Mutating a nanobody against the exodeoxyribonuclease 7 small subunit

The target is the exodeoxyribonuclease 7 small subunit from Bacteroidota: MSAKKITYKDAIEELEDIVHGIENEDIDVDDLAKKVERASKLLKVCSDKLKKTEEEVDQVIKQLNEKE

The starting nanobody, numbered sequentially along its chain, is: QVKLQQSGGGLVQPGGSLRLSCAASESIDSTYDMGWYRQAPGNQRELVATIYDEGSPDYADSVKGRFTISRDNAKNTVYLQMNNLEPGDTAVYYCNLEILEIYRPSEHYWGQGTQVTVSS

Predicted starting complex, target first:
């Protein structure tokens, strides 16, 4: 159960591997579209995780300002 | 094996509204996205809307502002509210569930399809 949710770290690691493969390896044109699609999905996961963290940080800052 | 059961759809006049539902047969613990695709006769299946695991939506330009996707995780169900329907929205609508796993191909599950017809 539980540990099946993708983390930011997991998504970044695979994303970096995809980008490295595109930049440094001979890539089949037919396979490129699939890799780009996968990378786009991972980017969305990363973006959502960062946005959630940003919201949590803003809430903490807001609480600190209200204590004054 | 996840199964998707769709409901809703039907015949509606231009400008009308319909709500589509898609329920998954079980709870899913993994990261997963749900969405709606549609296919008109003679055309390829096209993406209509996606709702991501974190709850954010994304829409095709052709439906933006008219359609709203939402999910109820307690019921394992995704909804598509379709307002201001146009004849060009006529198609069979398919629900999709995509399970994401790191370093693995995504698993896709599809609903049975439901007909939406917009005609005067």
């Amino acid at each position: 159960m539980s540990a099946k949710k993708i983390t930011y770290k997991d998504a970044i690691e695979e994303l970096e591997d995809i980008v490295h493969g595109i930049e440094n390896e001979d890539i089949d044109v037919d396979d490129l579209a699939k890799k780009v699609e996968r990378a786009s999905k991972l980017l969305k996961v990363c973006s959502d995780k960062l946005k959630k963290t940003e919201e949590e940080v803003d809430q903490v800052i807001k609480q600190l300002n209200e204590k004054e | 094996q996840v199964k998707l059961q769709q409901s809703g759809g039907g015949l509606v006049q231009p400008g009308g509204s319909l709500r589509l539902s898609c329920a998954a047969s079980e709870s899913i613990d993994s990261t997963y996205d749900m969405g709606w695709y549609r296919q008109a006769p003679g055309n390829q299946r096209e993406l209509v809307a996606t709702i991501y695991d974190e709850g954010s939506p994304d829409y095709a330009d052709s439906v933006k502002g008219r359609f709203t996707i939402s999910r109820d995780n307690a019921k394992n169900t995704v909804y598509l509210q379709m307002n201001n329907l146009e004849p060009g929205d006529t198609a069979v609508y398919y629900c999709n569930l995509e399970i994401l796993e790191i370093y693995r191909p995504s698993e896709h599950y599809w609903g049975q399809g439901t007909q939406v017809t917009v005609s005067s």

All structures and binding outcomes here are computed predictions, and none has been measured.

Round 1. The nanobody receives S30W in CDR1 and Y52R in CDR2. The backbone of S30 hydrogen-bonds to target K5, and Y52 rests against target K44. The pair is predicted to be helpful, and the variant becomes the incumbent, the best design so far. W30 lies against target K4, which also gains a salt bridge from binder D29. R52 packs against target K44 and D48 and forms a salt bridge with D48, which may outweigh the like charge of K44.

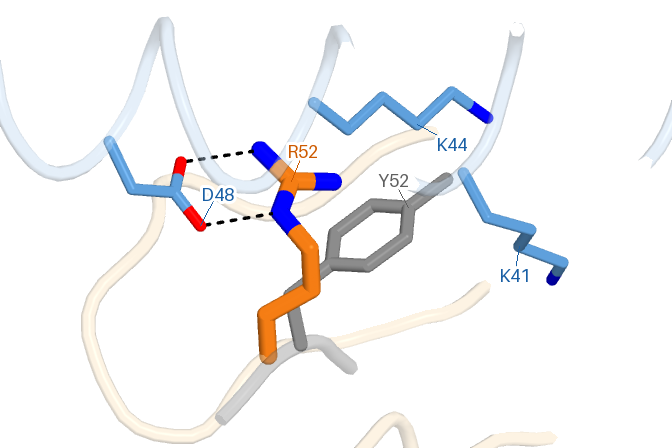
Y52R beside target K41, K44 and D48, with the old side chain gray, the new one orange and target residues blue. The close-ups each come from a single predicted structure, whose polar contacts are dashed; a bond that most other predictions lack is treated as absent in the text.

Round 2. D58Y in CDR2 joins E101F and Y103R in CDR3. D58 grazes target K44, the E101 backbone hydrogen-bonds to target R38, and Y103 hydrogen-bonds to target E13, E14 and D17. Predicted affinity is far lower, and the incumbent stays. The variant has no reliably modelled placement, so contacts cannot explain the loss.

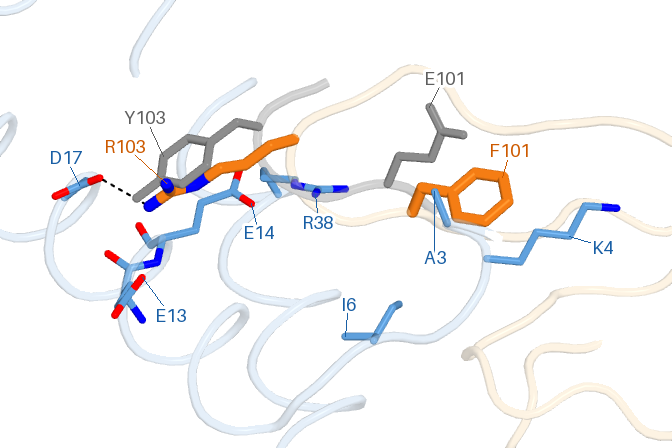
Y103R and E101F near target E13, E14, D17 and R38.

Round 3. The mutations are R52E, I102P and Y103R. R52 pairs with target D48, CDR3 residue I102 leans on target I6 and D10, and Y103 lies along target E13, E14 and D17. Together they are predicted to be very harmful. P102 keeps the packing, and R103 gains a salt bridge to D17 while losing hydrogen bonds to the target backbone. E52 sets one acid beside another, D48, a plausible source of repulsion.

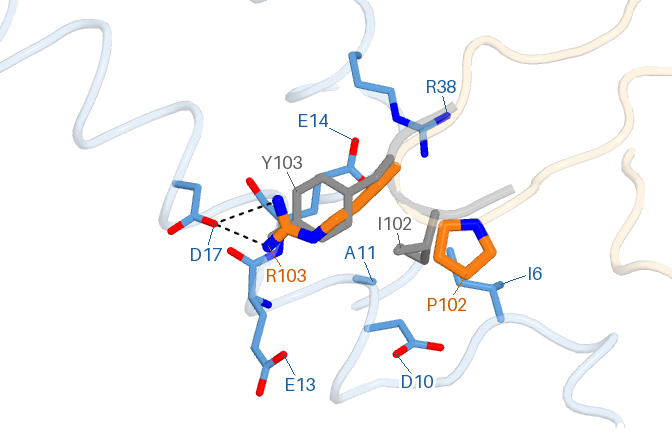
Y103R and I102P with target I6, D10, E13, E14 and D17.

Round 4. CDR1 takes D29Q, W30R and D33Y. D29 forms a salt bridge with target K4, W30 packs against that lysine, and D33 pairs with target K41. Predicted affinity is higher, and all three mutations pass into the incumbent. Q29 makes only glancing contact, and R30 rests on target A3. Y33 packs against target K41 and K44 and hydrogen-bonds to the K41 backbone, while binder E54 trades target K49 for K5. An aromatic ring may suit the long hydrocarbon stems of lysines, though the gain belongs to the whole set.

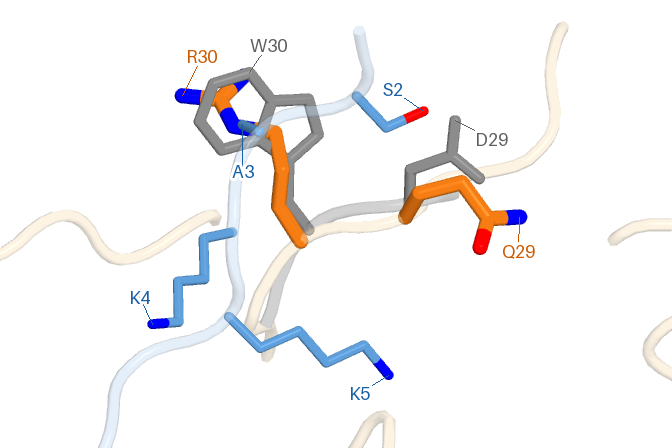
W30R and D29Q beside target S2, A3, K4 and K5.

Round 5. Y33L is combined with E98S and E101Q in CDR3. Y33 lies against target K41 and K44, E98 forms a salt bridge with K41, and the E101 backbone meets target R38. The computed result is much lower affinity, with no dependable arrangement of the complex. Removing both the ring and the acid that serve K41 is a possible cause.

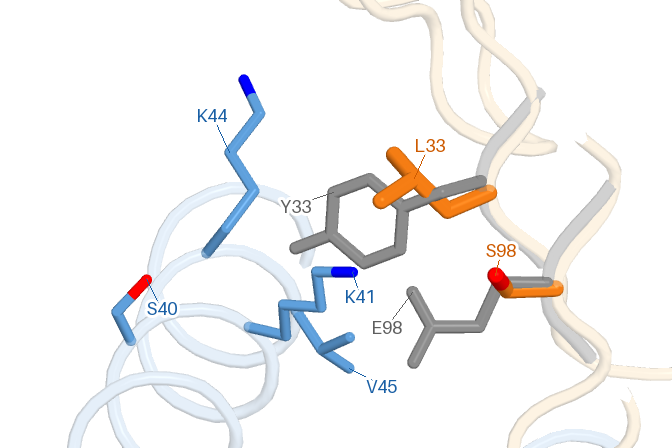
Y33L and E98S, laid onto the incumbent's pose, near target S40, K41, K44 and V45.

Round 6. S56G is made alone in CDR2, where the serine hydrogen-bonds to target K44 through both backbone and side chain. The mutation is predicted to be helpful and is carried forward. G56 merely brushes target D48, but binder T31 now packs against target V45, and binder E54 regains its salt bridge to target K49. Glycine's small size and flexibility may let the loop settle in a way worth more than the lost hydrogen bonds.

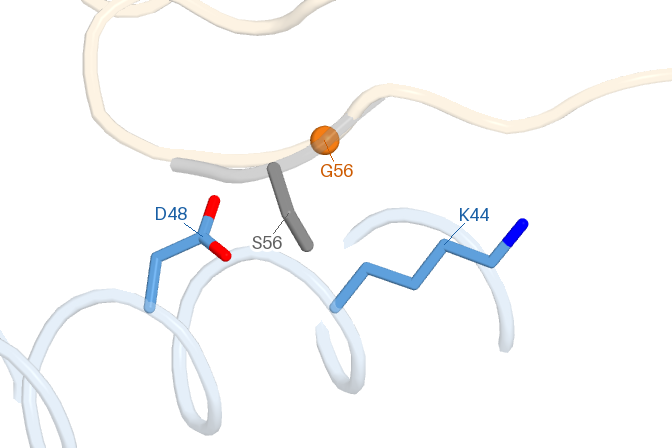
S56G beside target K44 and D48.

Round 7. Next come R30S, R52D and, in CDR3, L100I. R30 touches target A3, R52 pairs with target D48, and L100 sits loosely among target I6, R38, K41, L42 and V45. Affinity is predicted to be far lower. S30 hydrogen-bonds through its backbone to target K5, and I100 packs against I6 and K41, but binder Y33 shifts from K41 to D48. D52 faces the like charge of D48, so repulsion may again contribute.

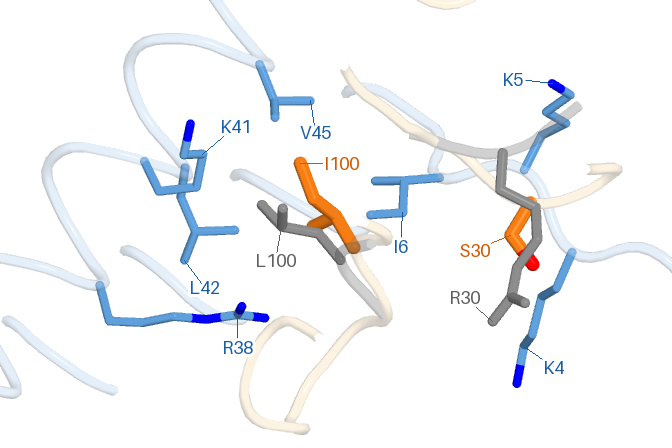
L100I and R30S with target K5, I6, R38, K41, L42 and V45.

Round 8. R52Y alone restores the starting tyrosine, replacing an arginine that packs against target K44 and pairs with target D48. The reversion is predicted to be very harmful. Y52 still touches D48 and hydrogen-bonds to target K49, but the salt bridge and K44 packing disappear, and binder T31 leaves target V45. This isolates the arginine's value, which probably lies in its reach and its charge pairing with D48.

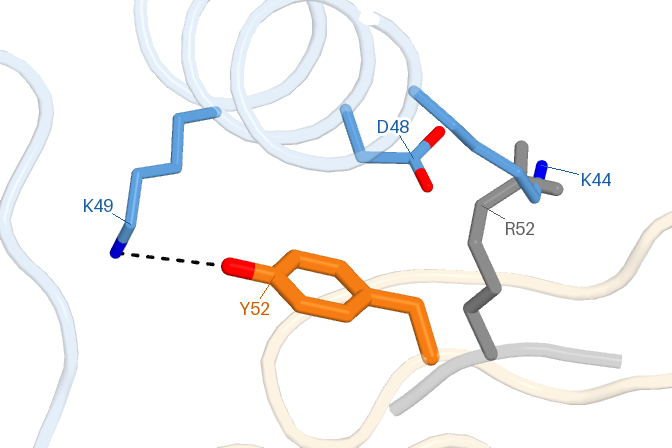
R52Y with target K44, D48 and K49.

Round 9. R52Y returns together with E101Y. R52 contacts target K44 and D48, and E101 offers a backbone hydrogen bond to target R38. Predicted affinity is lower than the incumbent's, though by less than in round 8. Y52 again lacks the salt bridge, while Y101 keeps the backbone bond. Binder Y33 gains contacts with D48 and the binder E54 backbone reaches target K52, but the contacts do not clearly explain the milder loss.

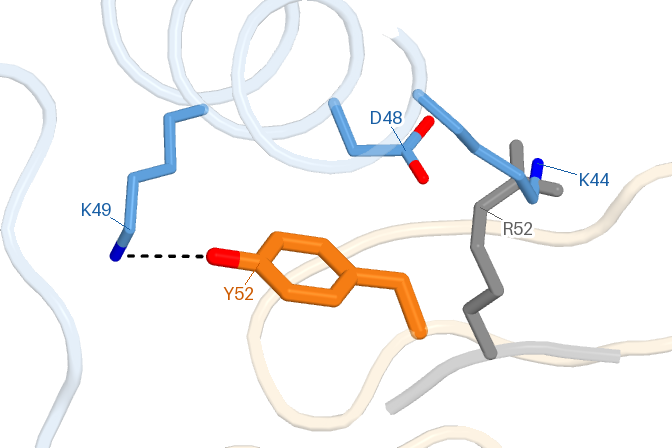
R52Y beside target K44, D48 and K49.

Round 10. The mutations are E54N, G56K and I102W. E54 forms salt bridges with target K5, K49 and K52, G56 lies near target D48, and I102 packs against target I6 and D10. The combination is predicted to be severely harmful and yields no convincing complex. Removing an acid and adding a base beside a lysine-rich surface could be responsible, as could the bulk of tryptophan.

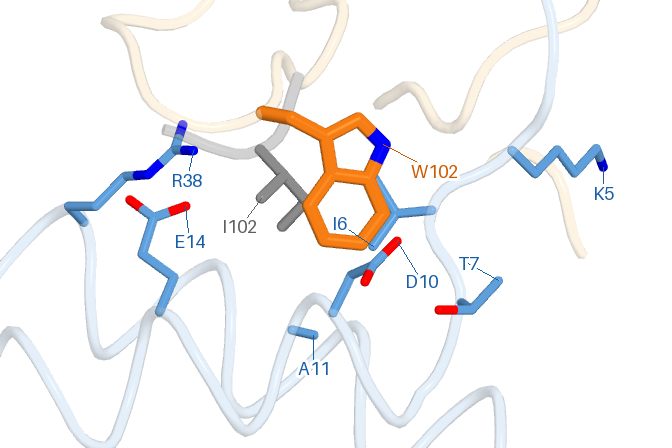
I102W, laid onto the incumbent's pose, near target I6, D10, A11 and E14.

Round 11. Q29D accompanies E54D. Q29 skims target A3, K4 and K5, while E54 pairs with target K5, K49 and K52. The variant has much lower predicted affinity. D29 remains peripheral. D54 keeps the negative charge but loses the salt bridges, leaving a backbone hydrogen bond to K52, and binder Y33 slips off target K41. Aspartate is one methylene shorter than glutamate and may be unable to reach the lysines.

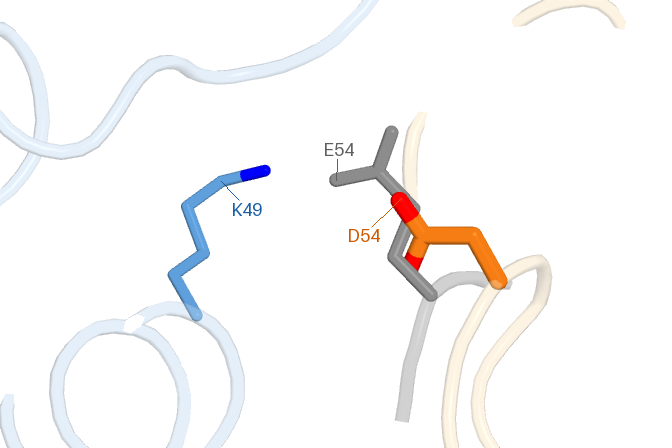
E54D near target K49, with the old binder laid onto the new pose.

Round 12. D53Y replaces a CDR2 aspartate that forms a salt bridge with target K5. On its own, it is predicted to be highly harmful. Y53 finds no lasting partner, and binder T31 loses its hold on target I6 and V45, although binder Y32 now meets target V45 and D48. The small acid appears to anchor K5 and help keep the neighbouring target segment against CDR1.

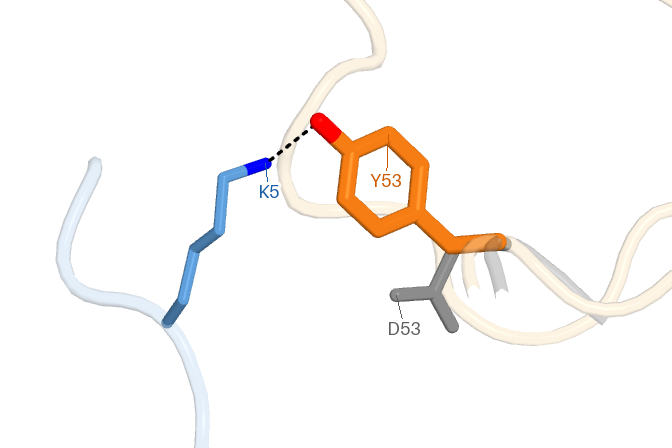
D53Y beside target K5.

Round 13. Y33E and D53I are tried with R104K in CDR3. Y33 packs against target K41 and K44, D53 pairs with target K5, and the R104 backbone hydrogen-bonds to target R38. Far lower affinity is predicted. K104 preserves the backbone bond, but neither E33 nor I53 engages the target consistently, and binder D58 loses a salt bridge to K44. The lost contacts at 33 and 53 are the likelier causes.

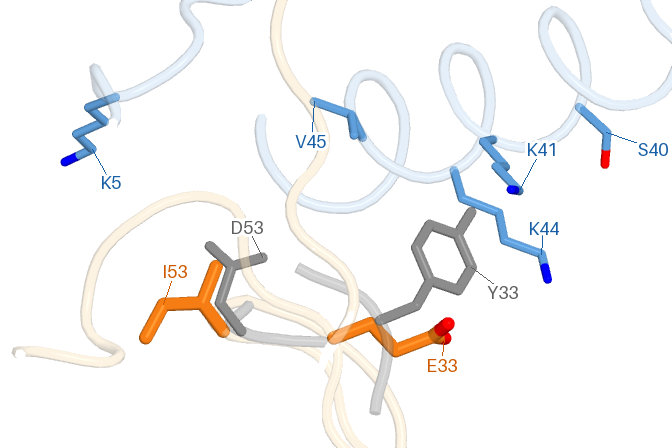
Y33E and D53I with target K5, K41, K44 and V45.

Round 14. E54S is joined by E98I and S106R in CDR3. E54 pairs with target K5, K49 and K52, E98 pairs with target K41, and S106 lightly touches target R38. These mutations are predicted to be very harmful, and the binder's position is left uncertain. All three make the binder more positive where it faces basic residues, which may account for the result.

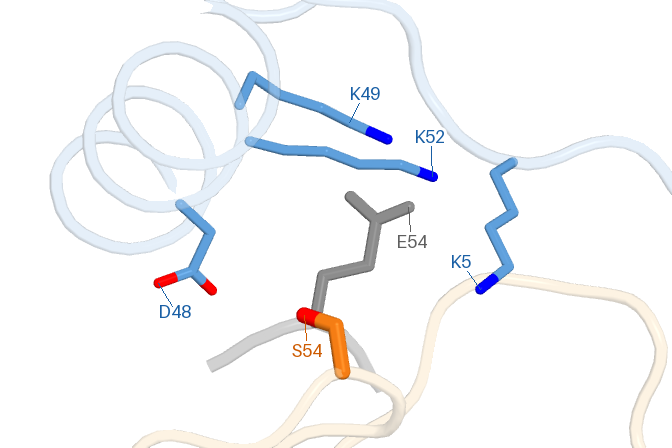
E54S, laid onto the incumbent's pose, near target K5, D48, K49 and K52.

Round 15. Y33N alone changes the residue that covers target K41 and K44 and hydrogen-bonds to the K41 backbone. Predicted affinity falls far below the incumbent's, and no trustworthy binding mode emerges. Asparagine offers neither the ring's broad surface nor the charge with which the original aspartate held K41, a likely reason for the loss.

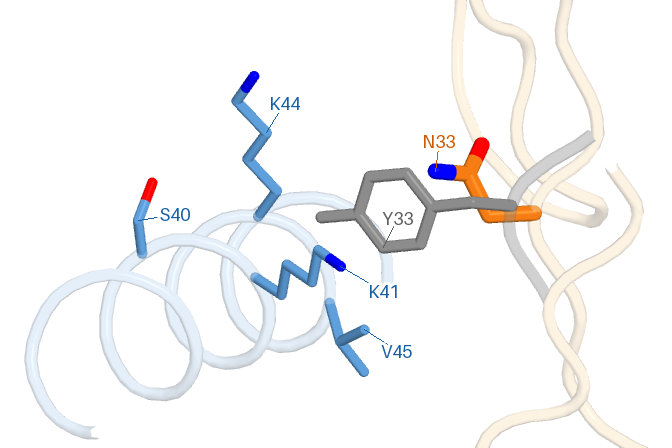
Y33N, laid onto the incumbent's pose, near target S40, K41, K44 and V45.

Round 16. Y33R, R52L and Y103Q are made together. Y33 lies on target K41 and K44, R52 pairs with target D48, and Y103 engages target E13, E14 and D17. The set is predicted to do great harm. Q103 retains contacts with E14 and D17. R33 brings a like charge to K41, and L52 packs against K44 and target V45 but cannot pair with D48. Poorer charge matching probably contributes.

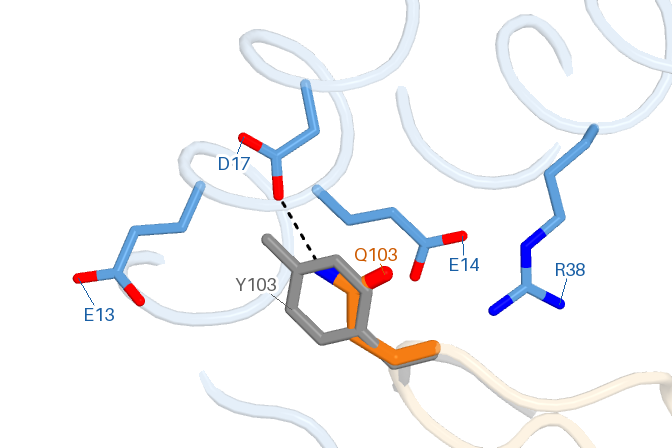
Y103Q with target E13, E14, D17 and R38.

Round 17. R52I comes with E101K. R52 contacts target K44 and D48, and the E101 backbone hydrogen-bonds to target R38. Modelled affinity is much lower, and the complex is too uncertain to show new contacts. Isoleucine cannot form the D48 salt bridge, and a lysine near R38 could add repulsion.

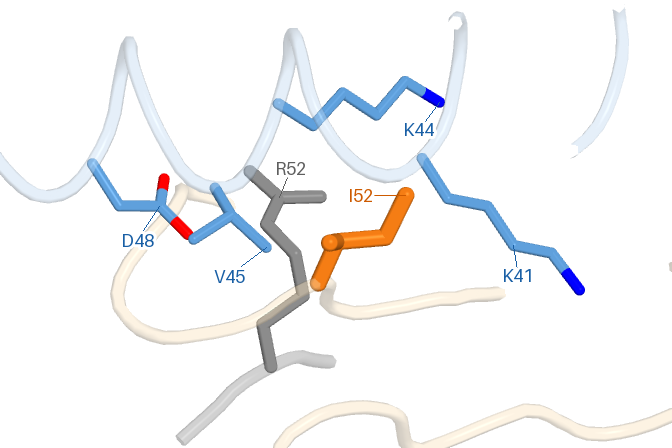
R52I, laid onto the incumbent's pose, near target K41, K44, V45 and D48.

Round 18. CDR3 takes Y103K and S106W. Y103 hydrogen-bonds to target E13, E14 and D17, while S106 only grazes target R38. The pair is predicted to be harmless, with about the same affinity, and the incumbent stays. K103 keeps its packing on E14 and forms a salt bridge with D17, and W106 packs against target R38, K41 and L42. These gains may balance the tyrosine's lost hydrogen bonds.

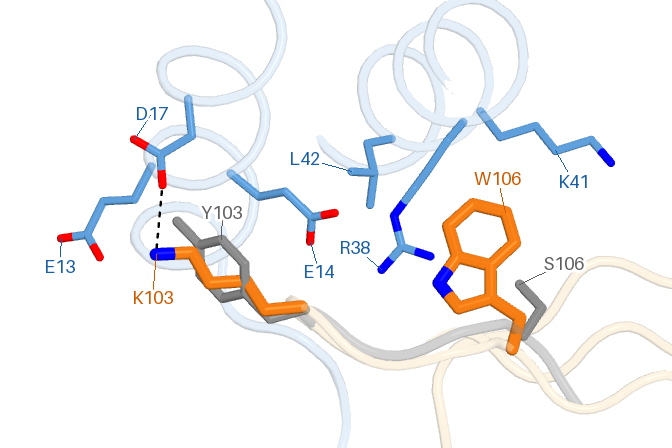
Y103K and S106W with target E13, E14, D17, R38, K41 and L42.

Round 19. The mutations are R52H and L100S. R52 pairs with target D48, and L100 makes light contact around target I6, K41 and V45. Predicted affinity is far lower. S100 remains loosely engaged, H52 touches D48 without a salt bridge, and binder D58 comes close to the like charge of D48. Histidine, shorter and mostly neutral, seems a poor substitute for arginine, though L100S may share the blame.

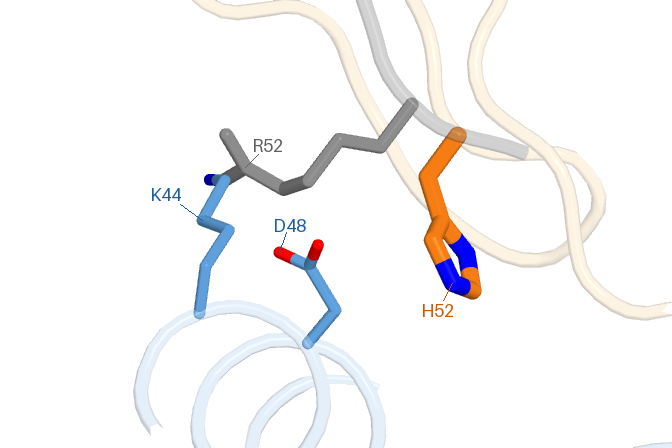
R52H beside target K44 and D48.

The best design is the incumbent from round 6, carrying D29Q, S30R, D33Y, Y52R and S56G. Its predicted affinity is far higher than the starting nanobody's, and its modelled interface is moderately confident.

Its sequence is: QVKLQQSGGGLVQPGGSLRLSCAASESIQRTYYMGWYRQAPGNQRELVATIRDEGGPDYADSVKGRFTISRDNAKNTVYLQMNNLEPGDTAVYYCNLEILEIYRPSEHYWGQGTQVTVSS

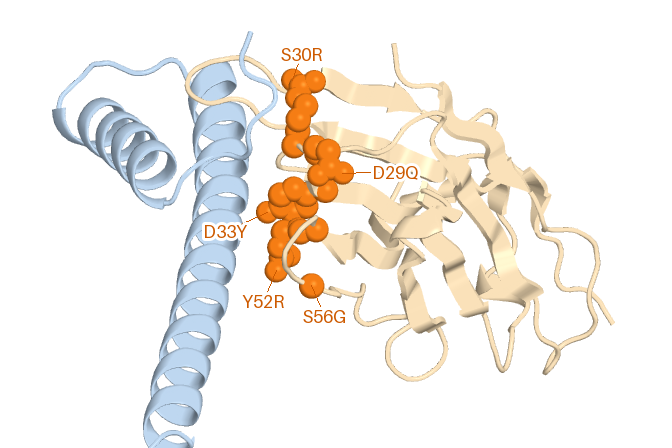
The final complex, with the target pale blue, the binder pale orange and side chains that differ from the start as orange spheres.

The predictions favor a binder that meets this target's lysines with acids and an aromatic ring, and its D48 with arginine. Single mutations give the firmest support: tyrosine at binder position 33 against target K41 and K44, arginine at 52 for target D48, aspartate at 53 for target K5, and glycine over serine at 56. Combined mutations suggest keeping the full length of glutamate at 54 for target K5, K49 and K52, and an acid at 98 for target K41.

In the model, binder T31 and I102 also pack against target I6, binder D58 pairs with target K44, and the backbones of binder 101 and 104 hold target R38. Binder position 103 faces the target's acidic E13, E14 and D17, where tyrosine serves and lysine is tolerated alongside W106. The predictions argue against replacing R52 with an acid or a neutral residue, giving up the ring at 33, and removing or shortening the acids that reach the target's lysines.